Student: The target is a PIN domain-containing protein from Nitrososphaerota, with this sequence: MQVLCDTSFLMVLVEKPIKYIDRVEHEFGRLDFIVPEIVVDELRRLAEKAGPKRAMMAKTAIEVVGAKFKQVQVPEAAHVDDAIVEYATENKCAVATIDTNLRRRLIANQVLVLTLSRDRLVVANPNLG

The starting design is a minibinder of 63 residues: MSELEQEELQEVLIKHALRNMKDYLRKADPGDVRYYQDTKDRLAKFQRRLAYVQDMIARLRAQ

Backbone model:
């Protein structure tokens, strides 16, 4: 199952280990985490304009994505969240995010949402059929 | 993702984070004592994580 990562998820990923990936995979199959290029662009802006800690986390996230993650091109949209919702809906992929506004939009569009409870990967809408 | 694959990802992540923290500490503005000390604390934490992860990788590869 492809899982589209947003900026919020990647920023946490580089700060702490994420637990229970194996438990989610047991229920939903192998998770293939992918990163949209528009999210990498957002990380570049954070690396240049955020405060020291967030800029450092964003720079680390860019480097880790380049080294270990598949990057995908998504259709252009005025806002990153719009592009994520559209791509995930059309391609029937899940989205990994800790942003509550994006999560609400994804659930409303019948998209499977992976999020974090503390350091644990959880499915926000497990009954999605 | 296998246990070995998960630990190998963590090693890459931690190595990049450590490099960026060391670069920050080398270039840091002395007047920003709070962020400087916070980064030193994170560096120490990440160094301990790296040691644990590298030991785990070695054990998993020896199986």
């Amino acid at each position: 199952m492809q899982v589209l990562c947003d900026t919020s998820f990647l920023m946490v990923l580089v700060e702490k280990p994420i637990k229970y990936i194996d438990r989610v995979e047991h229920e939903f199959g192998r998770l293939d985490f992918i990163v949209p290029e528009i999210v990498v662009d957002e990380l570049r802006r954070l690396a240049e304009k955020a405060g020291p800690k967030r800029a450092m986390m964003a720079k680390t996230a860019i480097e880790v994505v380049g080294a270990k993650f598949k990057q995908v091109q998504v259709p252009e949209a005025a806002h990153v969240d719009d592009a994520i919702v559209e791509y995930a809906t059309e391609n029937k992929c899940a989205v990994a995010t800790i942003d509550t506004n994006l999560r609400r939009r994804l659930i409303a569009n019948q998209v499977l949402v992976l999020t974090l409870s503390r350091d644990r990967l959880v499915v926000a809408n497990p009954n999605l059929g | 993702m296998s246990e070995l694959e998960q630990e190998e990802l963590q090693e890459v992540l931690i190595k990049h984070a450590l490099r960026n923290m060391k670069d920050y500490l080398r270039k840091a503005d002395p007047g920003d004592v709070r962020y400087y000390q916070d980064t030193k604390d994170r560096l120490a934490k990440f160094q301990r994580r790296l040691a644990y992860v590298q030991d785990m990788i070695a054990r998993l590869r020896a199986q």

Where do they meet?

Tutor: The site is mostly helical. Binder helix 1 lies against target L13, V14, M56 and V64, with polar contacts to target T60 and E63. Helix 2 reaches target E15 and K53. Every structure and outcome here comes from computational prediction, with nothing measured in a lab.

Student: Let's compare each mutant with the best design so far, the template. Binder N20 rests against target K59 and hydrogen-bonds to target T60 and E63. Briefly, what is the expected effect of N20T?

Tutor: It is expected to diminish binding greatly, and the mutant cannot be placed reliably on the target. Threonine is shorter and branches near the backbone, so it probably cannot reproduce the amide's hydrogen bonds.

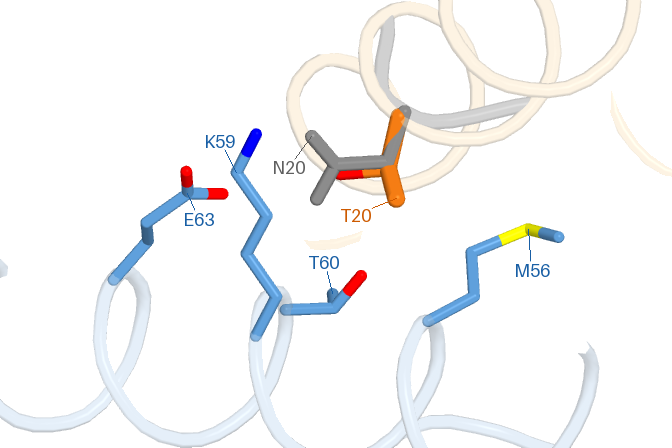
N20T is laid onto the template's pose, with the old side chain gray, the new one orange, and target M56, K59, T60 and E63 blue. The close-ups each come from a single predicted structure, whose polar contacts are dashed; the description keeps to bonds found in a majority of the models.

Student: Binder L9 contacts target K68, and binder M21 contacts target M56. True or false: L9I with M21L changes binding very little.

Tutor: False; predicted binding deteriorates sharply, leaving no trustworthy pose. Both substitutions stay hydrophobic, which suggests that shape matters, but neither can be blamed individually.

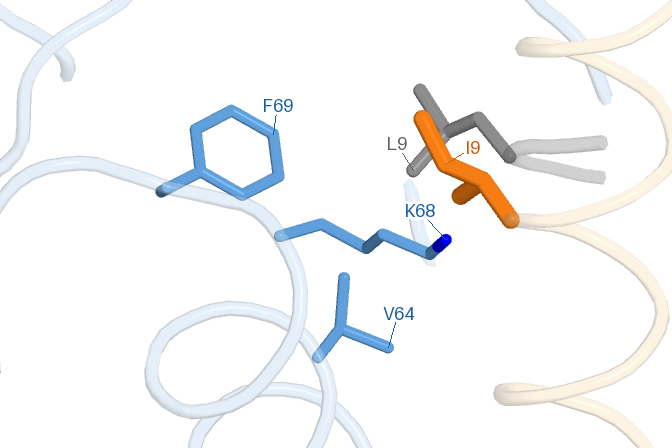
L9I is shown with target V64, K68 and F69.

Student: What happens to affinity when N20H replaces the asparagine bonded to target T60 and E63?

Tutor: Predicted affinity falls. Histidine lies against target M56, K59 and T60 and still hydrogen-bonds to target E63. However, the bond to T60 is gone, and binder H16 loses touch with target V64. The ring's extra packing apparently cannot replace asparagine's polar fit.

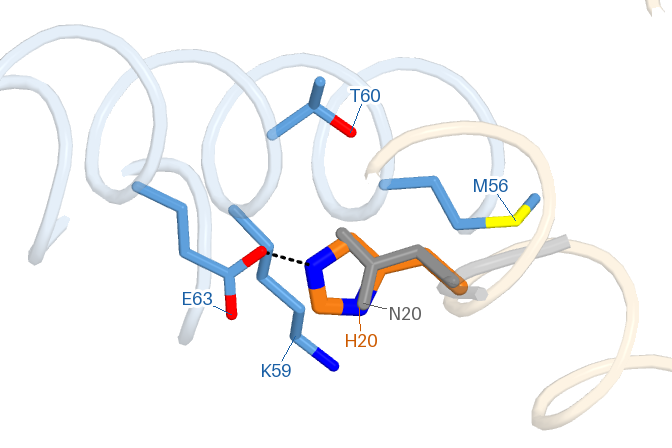
N20H appears among target M56, K59, T60 and E63.

Student: Binder Q10 sits against target P17. What effect should I expect from Q10E combined with N20H?

Tutor: The pair is expected to diminish binding greatly, and its pose is uncertain. Since N20H alone costs less, Q10E seems to add harm in this setting, perhaps by bringing negative charge toward a surface that already has acidic residues.

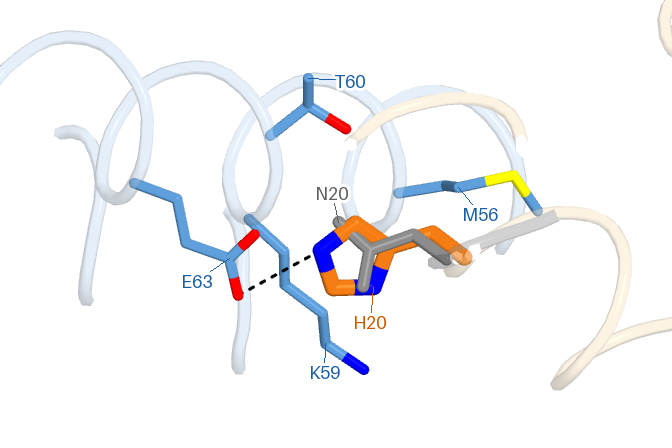
N20H, from the mutant that also carries Q10E, is shown with target M56, K59, T60 and E63.

Student: Binder H16 touches target E63 and V64, hydrogen-bonding to the former. Binder R42 forms a salt bridge with target E15 and lies against the like-charged target K53. True or false: H16F with R42F changes binding very little.

Tutor: True, as modelled, so the template stays. F16 contacts target E63, V64 and A67, F42 only grazes target E15, and binder Y24 leaves target M56. New packing and less charge repulsion may offset the lost polar bonds, though the two substitutions' effects cannot be separated.

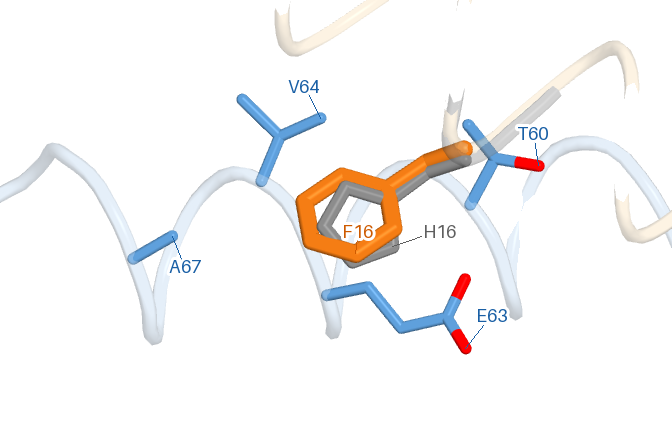
H16F is shown beside target T60, E63, V64 and A67.

Student: What happens to affinity with L9F and R42I, which replace the leucine on target K68 and the arginine paired with target E15?

Tutor: Computed affinity falls steeply. F9 reaches target K68 and F69, but I42 hardly meets target E15 or K53, and binder R49 loses its hydrogen bond to the E15 backbone. A loosened hold on E15 is a plausible cause, although F9 could contribute.

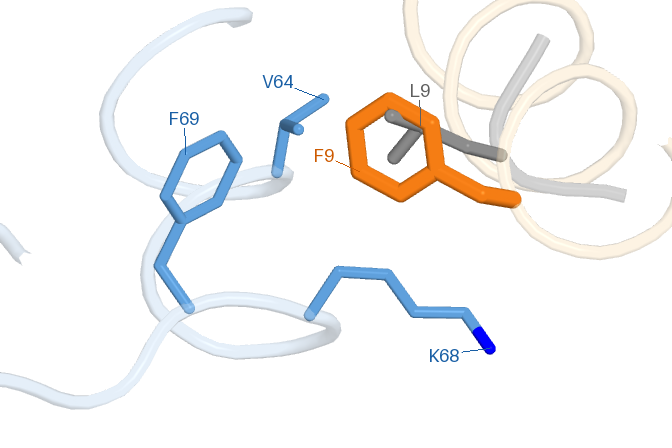
L9F appears with target V64, K68 and F69.

Student: Binder Y36, in helix 2, has no lasting contact with the target. In short, what should Y36I do?

Tutor: It is expected to enhance binding, and this mutant becomes the template. I36 makes no lasting contact either, but binder T39 now settles against target M56. The effect is presumably indirect, perhaps through a change in how helix 2 sits.

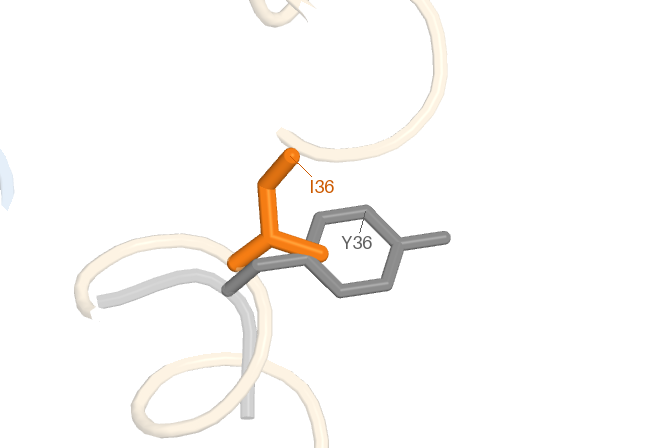
Y36I is shown with no target residue near enough to draw.

Student: True or false: R42K, at the salt bridge to target E15, changes this template's binding very little.

Tutor: False; modelled binding deteriorates severely, and no dependable pose emerges. Lysine keeps the positive charge, so charge alone seems insufficient. Arginine's reach and broad hydrogen-bonding group may be what suits this spot.

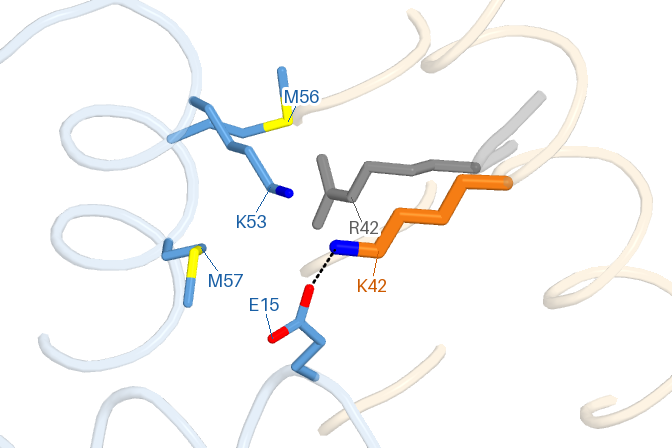
R42K is shown near target E15, K53, M56 and M57.

Student: And what happens to affinity when R42V removes that arginine from beside target E15 and K53?

Tutor: Predicted affinity falls a long way. V42 keeps no stable hold on the target. Binder Q6 gains target I21 and binder M21 gains target M56, but binder Y24 and T39 both leave M56, and Y24 also leaves target P52. Losing the salt bridge may shift the interface. The mutant with R42F tolerates that loss, but it has a larger side chain here and also carries H16F.

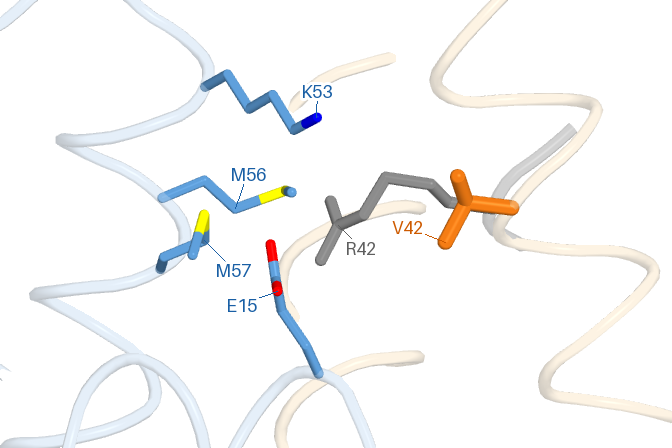
R42V appears with target E15, K53, M56 and M57.

Student: Binder R49, further along helix 2, hydrogen-bonds to the backbone of target E15. What is the expected effect of R49W?

Tutor: It is expected to diminish binding greatly. The pose is too uncertain to read contacts from, but a bulky, rigid indole probably cannot position a hydrogen-bond donor as flexible arginine does.

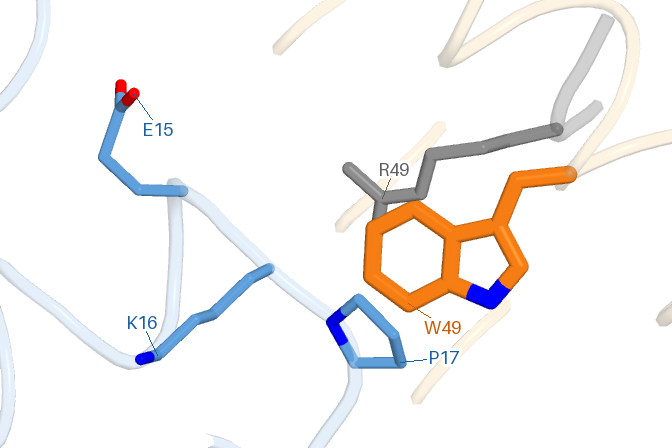
R49W is shown beside target E15, K16 and P17.

Student: True or false: R49Y, at that same backbone contact, makes little difference.

Tutor: False; predicted binding deteriorates drastically, again without a reliable pose. Both aromatic replacements fare poorly, suggesting that this position depends on arginine's length, charge or bonding geometry.

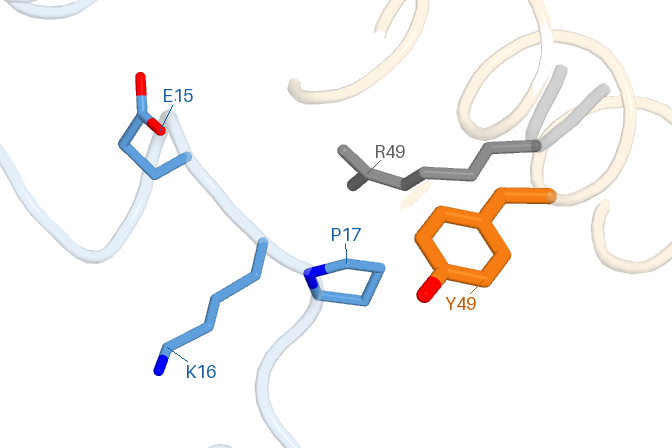
R49Y appears beside target E15, K16 and P17.

Student: Binder Q6 in helix 1 brushes target I21 and D22, while binder Y35 in helix 2 rests on target P52. What happens to affinity with Q6M and Y35R?

Tutor: Modelled affinity falls. M6 nestles against target I21 and R35 keeps target P52, but binder T39 loses target M56. That loss may matter, as may the added positive charge near target K53, but neither substitution is tested alone.

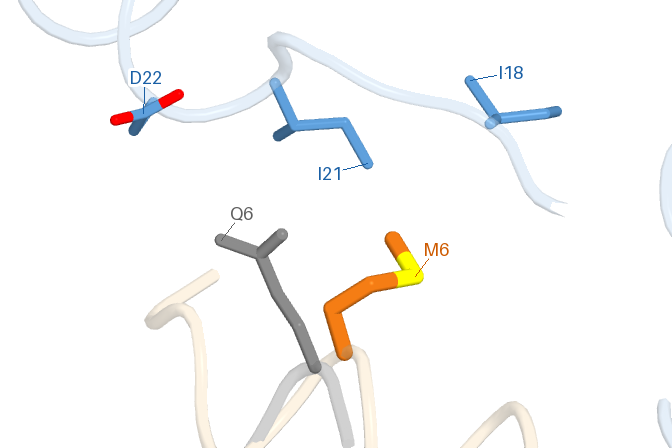
Q6M is shown with target I18, I21 and D22.

Student: Binder F46 lies against target E15. What should I expect from F46H together with Y35A, which replaces the tyrosine on target P52?

Tutor: They are expected to enhance binding, and both enter the template. A35 still touches target P52, and H46 target E15. Binder M1 and Q6 gain target I21, and binder M21 gains target M56, while binder Q10 loses target P17 and binder L13 loses target V14. A small side chain seems sufficient against the proline and may let the binder reseat, though the gain belongs to the pair.

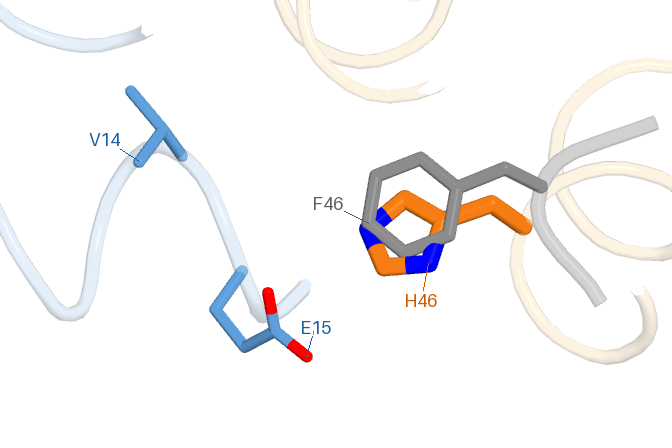
F46H appears with target V14 and E15.

Student: Binder L13, in helix 1, now contacts the target's own L13 and V64. True or false: L13V with H46F, which restores the phenylalanine on target E15, changes binding very little.

Tutor: False; predicted binding improves, making this the template. V13 contacts target V14 and V64, F46 stays on target E15, and binder Q10 regains target P17. Binder H16 loses its packing with target V64, as does binder R49 with target K16 and P17. Compact valine may fit the hydrophobic patch better, but the restored phenylalanine could also explain the gain.

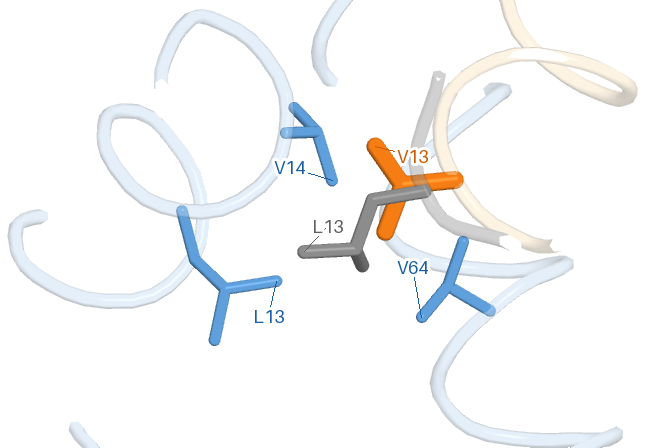
Binder L13V is shown with target L13, V14 and V64.

Student: Binder L9 leans on target K68, and binder D38 in helix 2 just skims target K53. What happens to affinity with L9E and D38Q?

Tutor: Computed affinity falls. E9 touches target K68 without forming a salt bridge, Q38 lies against target K53, and binder H16 regains target V64. The contacts don't explain the drop. Possibly leucine better suits the hydrocarbon stem of K68, or the negative charge near K53 is useful.

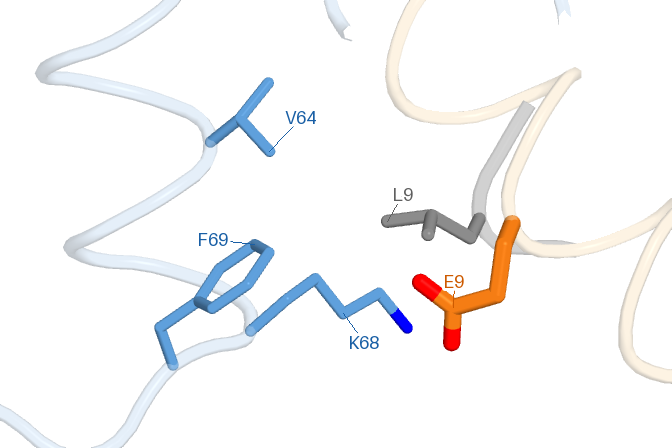
L9E appears near target V64, K68 and F69.

Student: Binder N20 still bonds to target T60 and E63, and binder T39 touches target M56. What is the expected effect of N20R with T39I?

Tutor: They are expected to diminish binding greatly. R20 contacts target M56, K59 and T60 and forms a salt bridge with target E63, while I39 keeps M56. Binder H16 regains target V64, but binder A35 loses target P52 and binder R42 loses its packing with target K53. As with histidine, the hydrogen bond to T60 disappears. Arginine may be too large here, although T39I could share the blame.

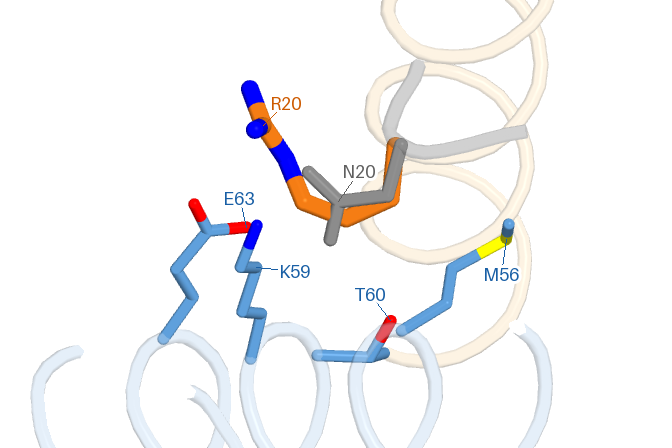
N20R is shown among target M56, K59, T60 and E63.

Student: Which design ranks best overall?

Tutor: The one carrying L13V, Y35A and Y36I. It is predicted to bind far better than the start, and its interface is modelled with confidence. Its sequence is: MSELEQEELQEVVIKHALRNMKDYLRKADPGDVRAIQDTKDRLAKFQRRLAYVQDMIARLRAQ

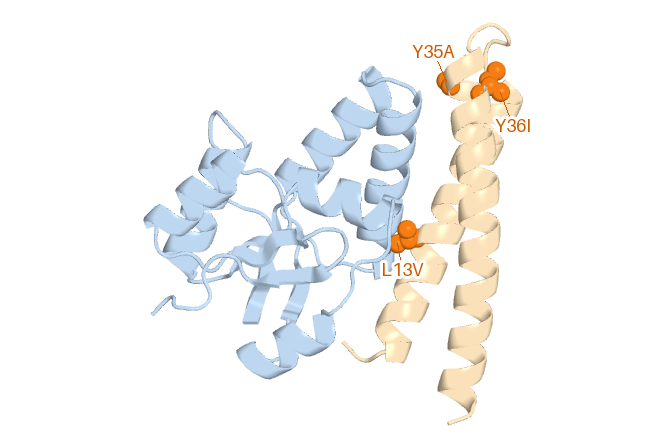
The whole final complex shows the target in pale blue, the binder in pale orange, and side chains that differ from the start as orange spheres.

Student: So what does this target want from a binder?

Tutor: The predictions favor precisely placed polar side chains. The clearest cases are asparagine at binder position 20 for target T60 and E63, arginine at 42 for the side chain of target E15, and arginine at 49 for its backbone. Binder H16 and R19 also engage target E63, though their individual worth is untested.

Around these, the predictions favor nonpolar packing: binder L9 and V12 on target K68, binder V13 on target V14 and V64, binder M21, Y24 and T39 on target M56, and binder A35 on target P52. Binder F46 covers target E15. Isoleucine is preferred to tyrosine at 36 despite lacking a lasting contact, whereas support for the small residues at 13 and 35 comes only from paired substitutions.

They argue against replacing binder N20, putting lysine or valine at 42, or placing aromatics at 49. Mutants altered at 9 also fare poorly, though always alongside another substitution. Keeping a charge or adding contacts does not by itself secure better predicted binding.